# A nanobody interface with an RlpA family protein

The target is a septal ring lytic transglycosylase RlpA family protein from *Paenimyroides ceti*, possibly a single domain of it.

Target sequence: MNLRYNPILLILISFIFIGCKSTQNKSKTSFKSEVFACYYHDKFNGRKTASGAKFSNHKLTAAHKTLAFGTKLRVTNVVNNKSVDVIVNDRGPFSKGLELDLSKKAFMKITDDKKHGRLKVTIEKLN

Starting nanobody, numbered sequentially along the chain: QVQLVESGGSLVQPGGSLRLSCAASGRTFGIDSVGWFRQAPGKEREFVAAIDWSDGSTNYADSAKGRFTLSRDNTKNTVYLQMNSLKPDDTAVYYCAAEELYYYGGGYSRIDYWGQGTQVTVSS

Predicted complex (target, then binder):
Amino acid sequence: MNLRYNPILLILISFIFIGCKSTQNKSKTSFKSEVFACYYHDKFNGRKTASGAKFSNHKLTAAHKTLAFGTKLRVTNVVNNKSVDVIVNDRGPFSKGLELDLSKKAFMKITDDKKHGRLKVTIEKLN
Amino acid sequence: QVQLVESGGSLVQPGGSLRLSCAASGRTFGIDSVGWFRQAPGKEREFVAAIDWSDGSTNYADSAKGRFTLSRDNTKNTVYLQMNSLKPDDTAVYYCAAEELYYYGGGYSRIDYWGQGTQVTVSS
Repeated sequence: MNLRYNPILLILISFIFIGCKSTQNKSKTSFKSEVFACYYHDKFNGRKTASGAKFSNHKLTAAHKTLAFGTKLRVTNVVNNKSVDVIVNDRGPFSKGLELDLSKKAFMKITDDKKHGRLKVTIEKLN
Repeated sequence: QVQLVESGGSLVQPGGSLRLSCAASGRTFGIDSVGWFRQAPGKEREFVAAIDWSDGSTNYADSAKGRFTLSRDNTKNTVYLQMNSLKPDDTAVYYCAAEELYYYGGGYSRIDYWGQGTQVTVSS
């Protein structure tokens, strides 16, 4: 076995093949397309979510009305095609025209303008 | 800043009706929507219904459609959930929730407020 290998292969595998090994997400199911996501106000930091978790705008989490807690989502901004992965741990939003609420960290990773308060996104279930 | 007080939870027989109330007080002018969620023992909290605070439009979970009606009294900052044809599966703690939107630039951020819940039990 000639796997003494290659710093180059390791570097490429750890970065490129992590993307290629997203076959672990091969049951990638589009849940919703072209829906709107908002984010939590910082006043929510430290409060208990509907799942009982302590909320932090510094973590990668989401709220959804109906998805089970612990659901992993890939959220893609349709304007710039940036994505972020989040875990559902809260309920809501239930205001008209909103599908998903993101932690501020998750929202800011994919926003095309930091002044935006909502994004048009595609949502995919990863588990 | 916003307080929500639920009332009206009770023990009823299958096929019965209940009316739940959610009274909002405090700084209520920023409320965008009010909704009801419920949590049965050993289950996750689930959406039941919501009403838009400005135009009164409603949205229902499939489990509530045709049996539950959400309405608002604008003069009292109170939301009502009329529950008809109640089934044992409707047994839960019912929570009122309000969403407040903080507008800036071209969008907003959100904060939620929750009541302490009111128990509904549907049992013979």

All structures and effects described here are computed, and none was measured by experiment.

## CDR1 and CDR3 at the target's loops and strands

The first round puts histidine in place of the binder's Ser33 (CDR1) and aspartate in place of both Leu101 and Gly106 (CDR3). Ser33 rests against target Phe94 and Ser95 and hydrogen-bonds to the latter. Leu101 grazes target Ser95, and Gly106 grazes Lys115 and Gly117. The variant scores below the starting design, which remains the template, the best design so far. His33 keeps the packing but loses the hydrogen bond, the new Asp101 finds no lasting partner, and Asp106 bonds through backbone to target Tyr39. Binder Arg110 also loses its backbone bond to Tyr39. The lost bonds may matter, but no single mutation can be blamed.

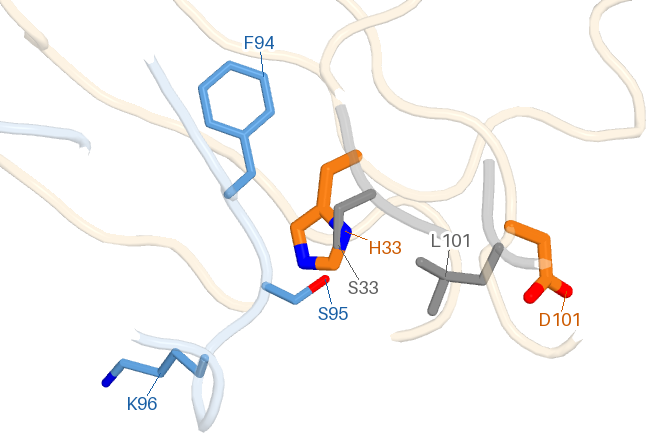
Histidine at 33 and aspartate at 101 near target Phe94, Ser95 and Lys96, with old side chains gray, new ones orange and target residues blue. In every panel, a dashed line is a polar contact in that particular model; only those that persist from model to model count as bonds in the text.

Next comes glutamine in place of CDR3 Arg110. The arginine lies against target Cys38 and Pro93, pairs its backbone with Tyr39 and His41, and forms a salt bridge with Asp101 on a target strand. The predicted loss is large. The variant cannot be placed reliably on the target, so its contacts are unknown, but removing the positive charge facing Asp101 is a plausible cause.

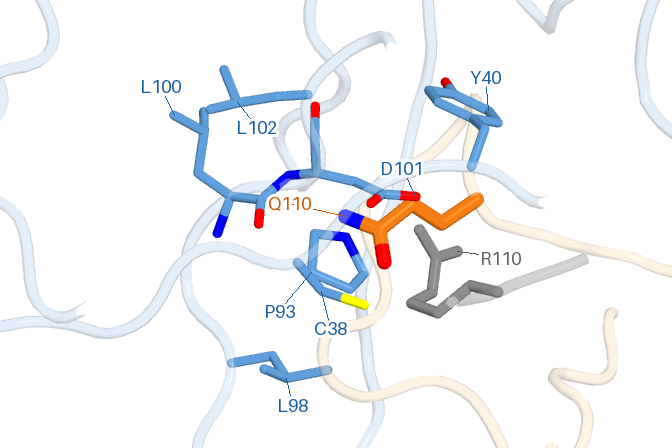
Glutamine at 110, overlaid on the template's pose, near target Cys38, Pro93 and Asp101.

Round three tries valine in place of CDR3 Ser109, which sits against target Tyr39 and His41. Predicted binding is improved, and this variant becomes the template. Valine touches the same residues, although neighboring Arg110 loses its backbone bond to His41. A branched, nonpolar side chain probably suits these rings better than a small hydroxyl, and it also favors an extended backbone.

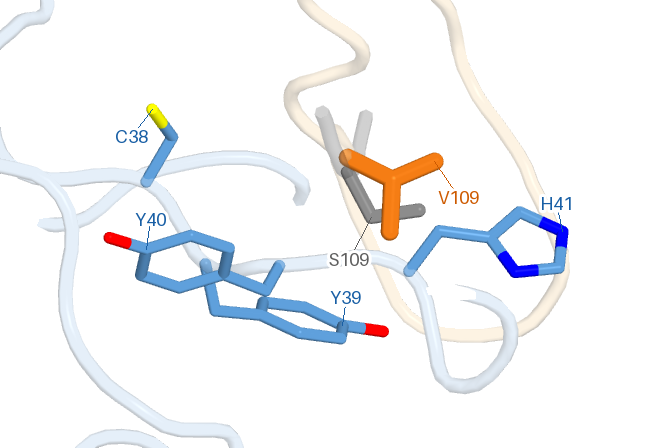
Valine at 109 beside target Tyr39 and His41.

Asparagine in place of Gly106 alters a CDR3 residue that only skims the target's Lys115–Gly117 loop. Predicted binding is essentially unchanged, and glycine stays. Asn106 hydrogen-bonds to target Tyr39 and leans on Lys115, but these exposed contacts may repay no more than the cost of shedding water.

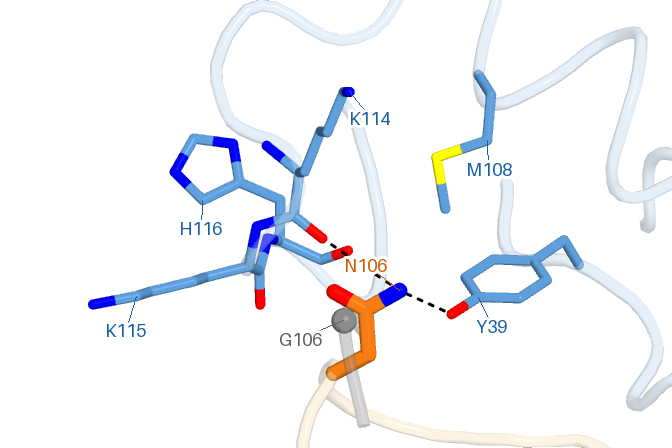
Asparagine at 106 near target Tyr39, Lys115 and His116.

Round five combines serine in place of Gly107, phenylalanine in place of Tyr108 and glutamine in place of Arg110. In the template, Gly107 brushes the target's Lys115–Gly117 loop, Tyr108 rests on Gly117, and Arg110 bridges to Asp101. The combination is expected to hurt and is dropped. Ser107 reaches target His116, but Phe108 and Gln110 make only glancing contacts, and position 110 loses both its salt bridge and its backbone bond to Tyr39. Given round two, glutamine is the likeliest cause.

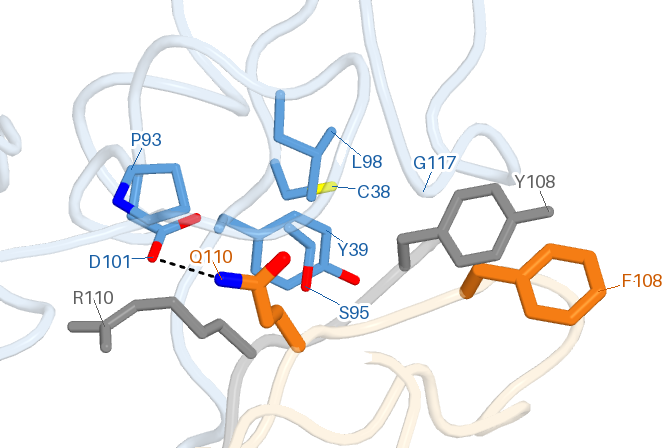
Glutamine at 110 and phenylalanine at 108 near target Cys38, Tyr39, Asp101 and Gly117.

## CDR1 and CDR2 along the Phe94–Lys96 loop

Serine in place of CDR2 Asp55 changes the salt-bridge partner of target Lys96. This variant is predicted to bind much more weakly. Ser55 has no persistent contact, binder Asp52 leaves Lys96, and the more distant bridge between binder Asp112 and target Arg47 also disappears. A short, neutral side chain apparently cannot hold the lysine as a carboxylate does, so Asp55 stays.

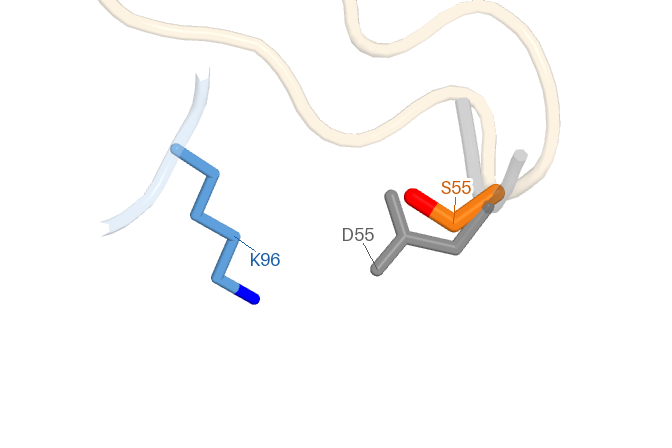
Serine at 55 near target Lys96.

Round seven places threonine at Ser33, alanine at Val34 and threonine at Ser57. The binder's Ser33 contacts target Phe94 and bonds to Ser95, while Val34 and Ser57 only graze Phe94 and Lys96, respectively. The variant scores far below the template. All three positions keep their contacts, so the cause is unclear, although binder Leu101 leaves target Leu98 and the bridge to Arg47 is again lost. Position 34 normally points into a nanobody's core, and shrinking it might unsettle CDR1.

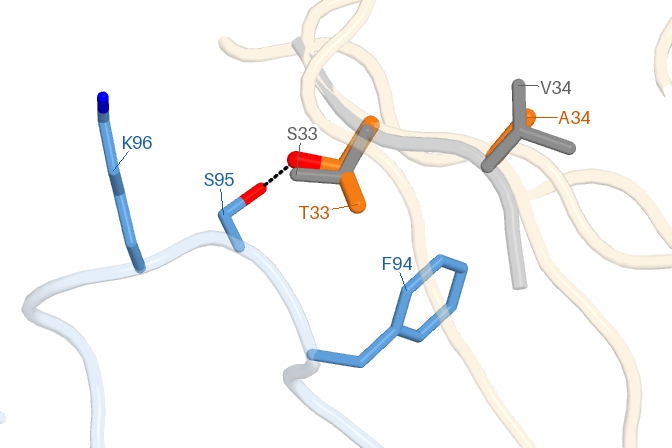
Threonine at 33 and alanine at 34 near target Phe94, Ser95 and Lys96.

## CDR3 around Tyr40, His41 and Asp101

Round eight introduces tyrosine in place of CDR3 Asp112, which holds target Arg47 through a salt bridge and a backbone hydrogen bond. Predicted binding is improved, and the variant becomes the template. Tyr112 gives up Arg47 and settles among target Tyr40, Phe44, Gly92, Pro93 and Phe94, hydrogen-bonding to Asp101. Binder Arg110 regains its backbone bond to His41. Tyrosine seems well matched here, with a ring for the aromatic pocket and a hydroxyl for the carboxylate bordering it.

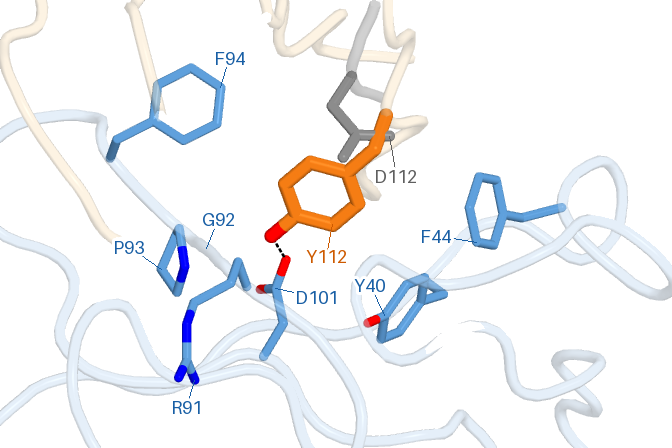
Tyrosine at 112 among target Tyr40, Phe44, Phe94 and Asp101.

Phenylalanine in place of Tyr108 is now tested alone, at a CDR3 position that merely brushes target Gly117. It scores level with the template and is not kept. Phe108 lightly contacts target Cys38, Tyr39 and Gly117, while binder Tyr104 reaches Tyr39 and Arg110 recovers a bridge to Asp101 that this template lacks. The hydroxyl at 108 appears dispensable, which further implicates glutamine in round five.

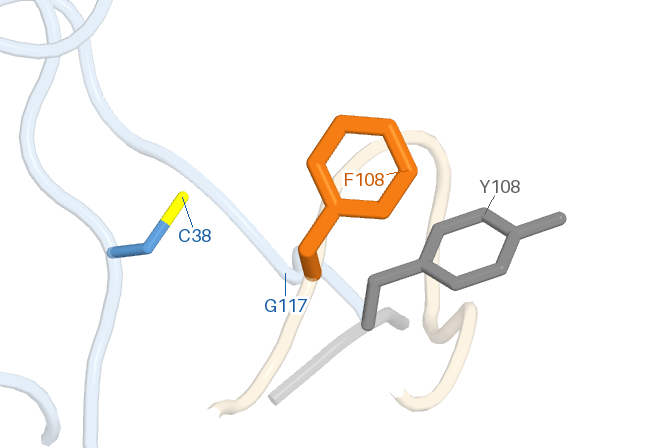
Phenylalanine at 108 near target Cys38 and Gly117.

Round ten brings valine in place of Ala97, proline in place of Gly106 and tryptophan in place of Tyr108. Within CDR3, Ala97 lies against target Phe94, and the other two skim the loop around Gly117. Predicted binding is reduced. Val97 still meets Phe94, Pro106 presses on target Lys115 and His116, and Trp108 stays loosely engaged. These contacts do not account for the loss, though crowding at 97 or a stiffened loop at 106 could contribute.

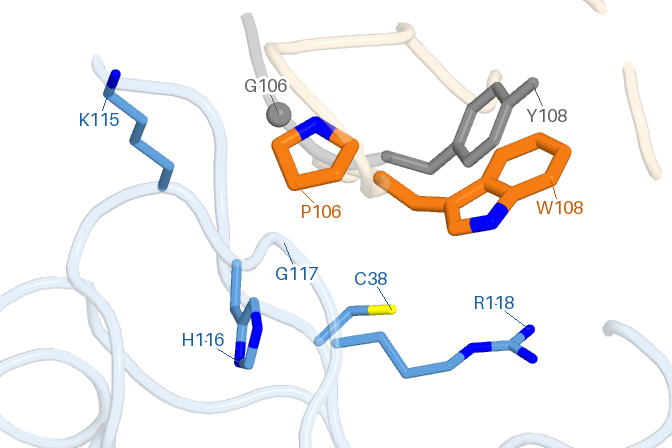
Proline at 106 and tryptophan at 108, with the old binder overlaid on the new pose, near target Cys38 and Lys115–Arg118.

Leucine in place of CDR3 Tyr102 replaces a ring that rests against target His41. The mutation is expected to hurt, and tyrosine is retained. Leu102 still reaches His41, while binder Ser33 loses its hydrogen bond to Ser95. A flat ring may complement the histidine, or support the shape of CDR3, better than a branched aliphatic group.

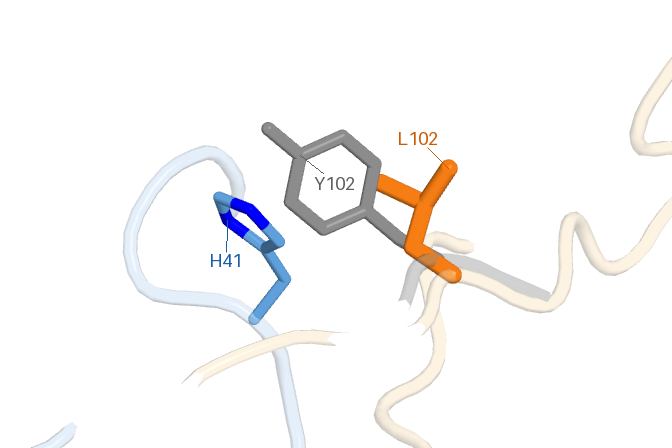
Leucine at 102 beside target His41.

Round twelve combines asparagine in place of Asp32, phenylalanine in place of Leu101 and lysine in place of Arg110. In this template, Asp32 hydrogen-bonds to target Ser95, and Leu101 has no stable partner. Arg110 touches target Leu98 and pairs its backbone with Tyr39 and His41, without bridging to Asp101. The variant is predicted to bind more tightly, and all three mutations pass into the template. Asn32 lets go of Ser95, which Phe101 now covers. Lys110 keeps the backbone pairing and forms the salt bridge, and binder Tyr104 moves onto target Lys115 and His116. The slimmer lysine may share Asp101 with Tyr112 more easily than arginine can, but its contribution is not isolated.

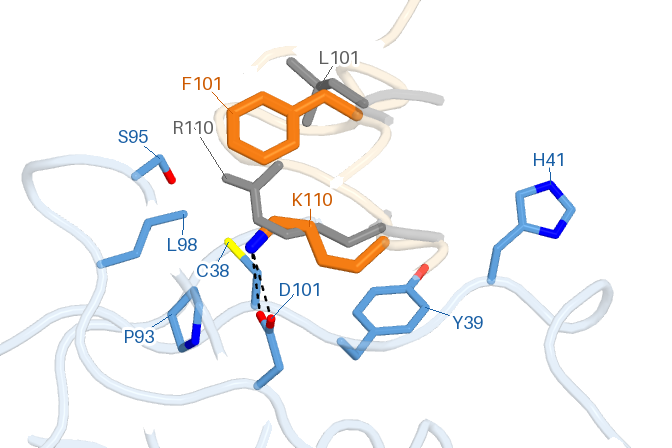
Lysine at 110 and phenylalanine at 101 near target Tyr39, His41, Ser95 and Asp101.

## The Phe94 pocket and the Lys115–Arg118 loop

Tryptophan in place of Tyr112 enlarges the binder residue that sits among target Tyr40, Phe44, Gly92 and Phe94 and bonds to Asp101. A large predicted loss follows. Trp112 retains only Tyr40 and Phe44, and binder Tyr104 and Gly105 lose their hold on the Lys115–Gly117 loop. The indole is probably too bulky to seat as tyrosine does, and it has no hydroxyl to offer Asp101.

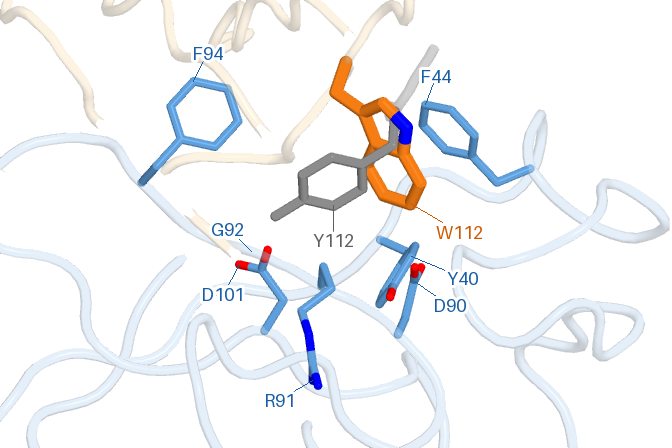
Tryptophan at 112 near target Tyr40, Phe44, Phe94 and Asp101.

Round fourteen restores three starting residues: leucine in place of Phe101, arginine in place of Lys110 and aspartate in place of Tyr112. The outgoing residues respectively cover target Ser95, bridge to Asp101 and fill the aromatic pocket. Predicted binding is sharply reduced. Leu101 shifts to target Leu98, Arg110 keeps the salt bridge but loses the backbone pairing, and Asp112 returns to Arg47. The vacated pocket probably explains part of the loss, consistent with round eight.

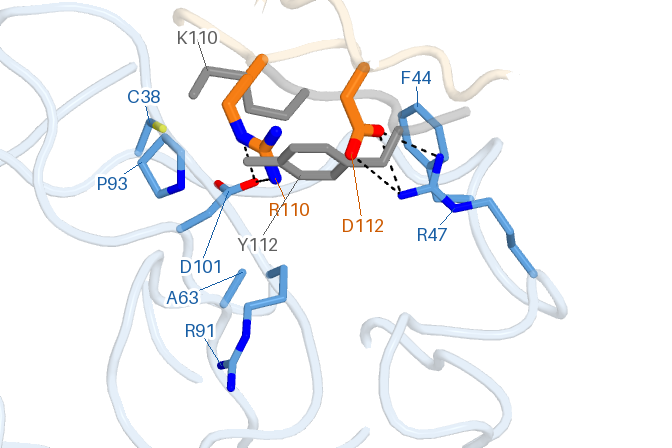
Arginine at 110 and aspartate at 112 near target Phe44, Arg47, Pro93 and Asp101.

Isoleucine in place of Ala98 adds bulk at the base of CDR3, where alanine makes only slight contact with target Phe94. The variant scores below the template. Ile98 comes no closer to engaging Phe94, and binder Lys110 gains a contact with Cys38. Neither observation explains the result, and the cost may lie in the nanobody's own packing.

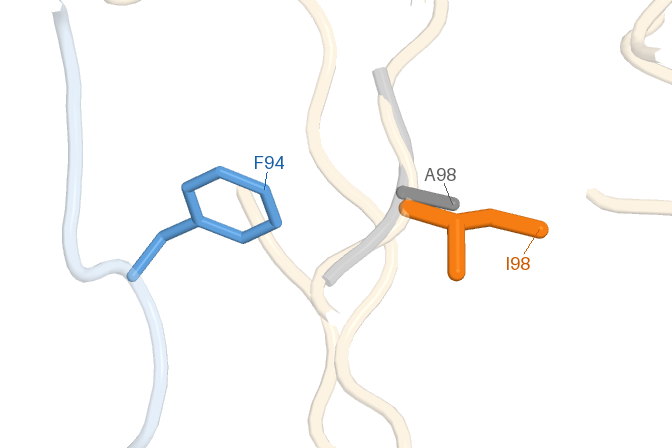
Isoleucine at 98 near target Phe94.

Phenylalanine in place of CDR3 Tyr104 removes the hydroxyl from a ring lying against target Lys115 and His116. Predicted binding hardly changes, so the template stands. Phe104 keeps both contacts and adds a backbone hydrogen bond with Gly117, suggesting that the hydroxyl contributes little.

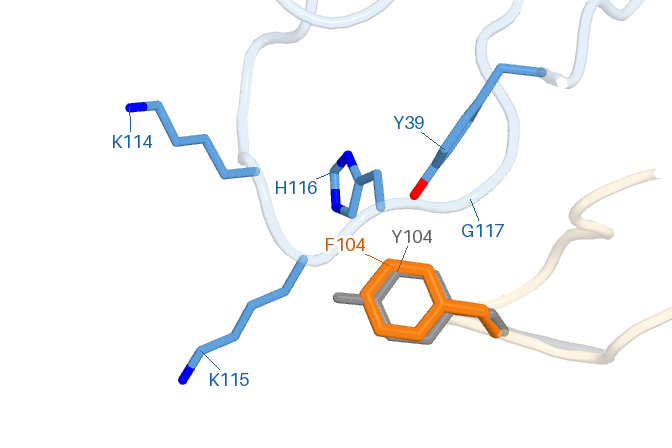
Phenylalanine at 104 beside target Lys115, His116 and Gly117.

Round seventeen puts leucine in place of Tyr112, the binder residue spanning the aromatic pocket to target Asp101. It is expected to hurt severely. Leu112 touches only Phe94, and the backbone bonds from binder Gly105 and Gly106 to target Gly117 and Arg118 disappear. Since aspartate, tryptophan and leucine all fall short, the site seems to require tyrosine's particular combination of shape, reach and hydrogen bonding.

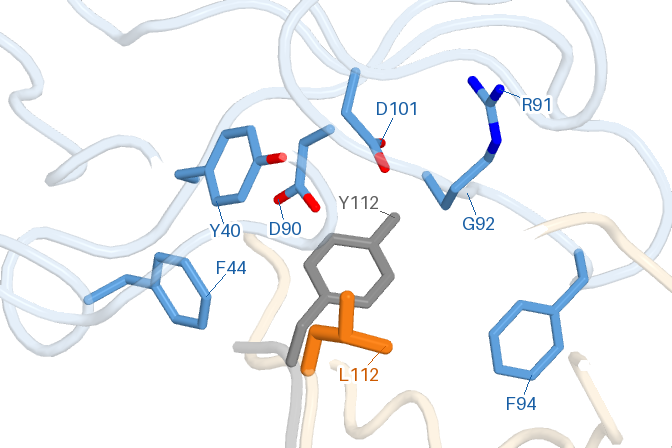
Leucine at 112 near target Tyr40, Phe44, Phe94 and Asp101.

Glutamine in place of Tyr104 exchanges the ring against target Lys115 and His116 for a flexible amide. There is neither a clear predicted gain nor a loss, and tyrosine stays. Gln104 only grazes target Tyr39 and Lys115, and binder Phe101 leaves Ser95. Side-chain packing at this edge appears to count for little.

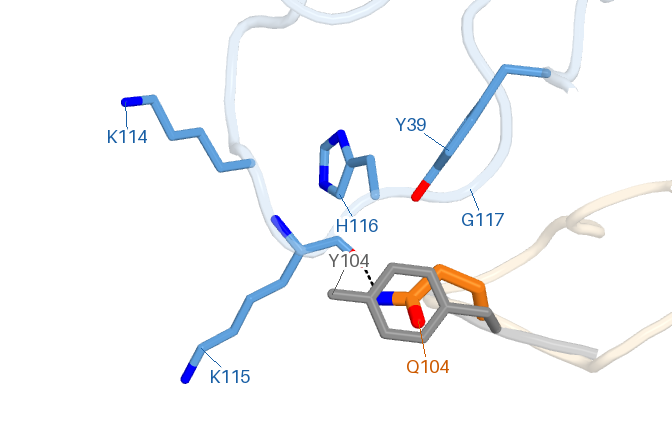
Glutamine at 104 near target Tyr39, Lys115 and His116.

## What the target asks of a binder

The best design is the template from round twelve, which scores far above the start and has a confidently predicted interface. It carries Asn32, Phe101, Val109, Lys110 and Tyr112.

Final sequence: QVQLVESGGSLVQPGGSLRLSCAASGRTFGINSVGWFRQAPGKEREFVAAIDWSDGSTNYADSAKGRFTLSRDNTKNTVYLQMNSLKPDDTAVYYCAAEEFYYYGGGYVKIYYWGQGTQVTVSS

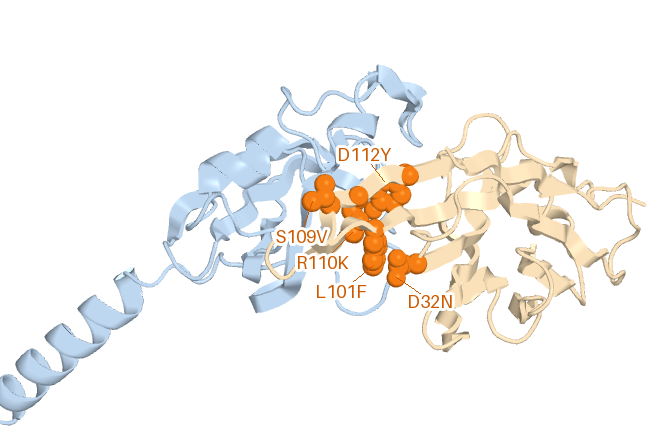
The final complex, with the target pale blue, the binder pale orange and side chains that differ from the start shown as orange spheres.

The predictions favor a CDR3 that runs along target Tyr39–His41 and occupies the adjacent pocket. Valine at 109 suits Tyr39 and His41, a positive side chain at 110 meets target Asp101, and tyrosine at 112 fits among Tyr40, Phe44 and Phe94 while bonding to that same aspartate. In CDR2, Asp55 supplies the negative charge for target Lys96. The binder's framework residues Phe37, Glu44, Arg45 and Trp114 surround target Arg91, although their importance is untested.

The predictions also favor keeping Tyr102 and a small residue at 98, whereas 104 tolerates phenylalanine or glutamine, 106 asparagine and 108 phenylalanine. The changes to avoid are removing the charge at 55 or 110 and replacing Tyr112 with a bulkier ring, an aliphatic chain or an acid.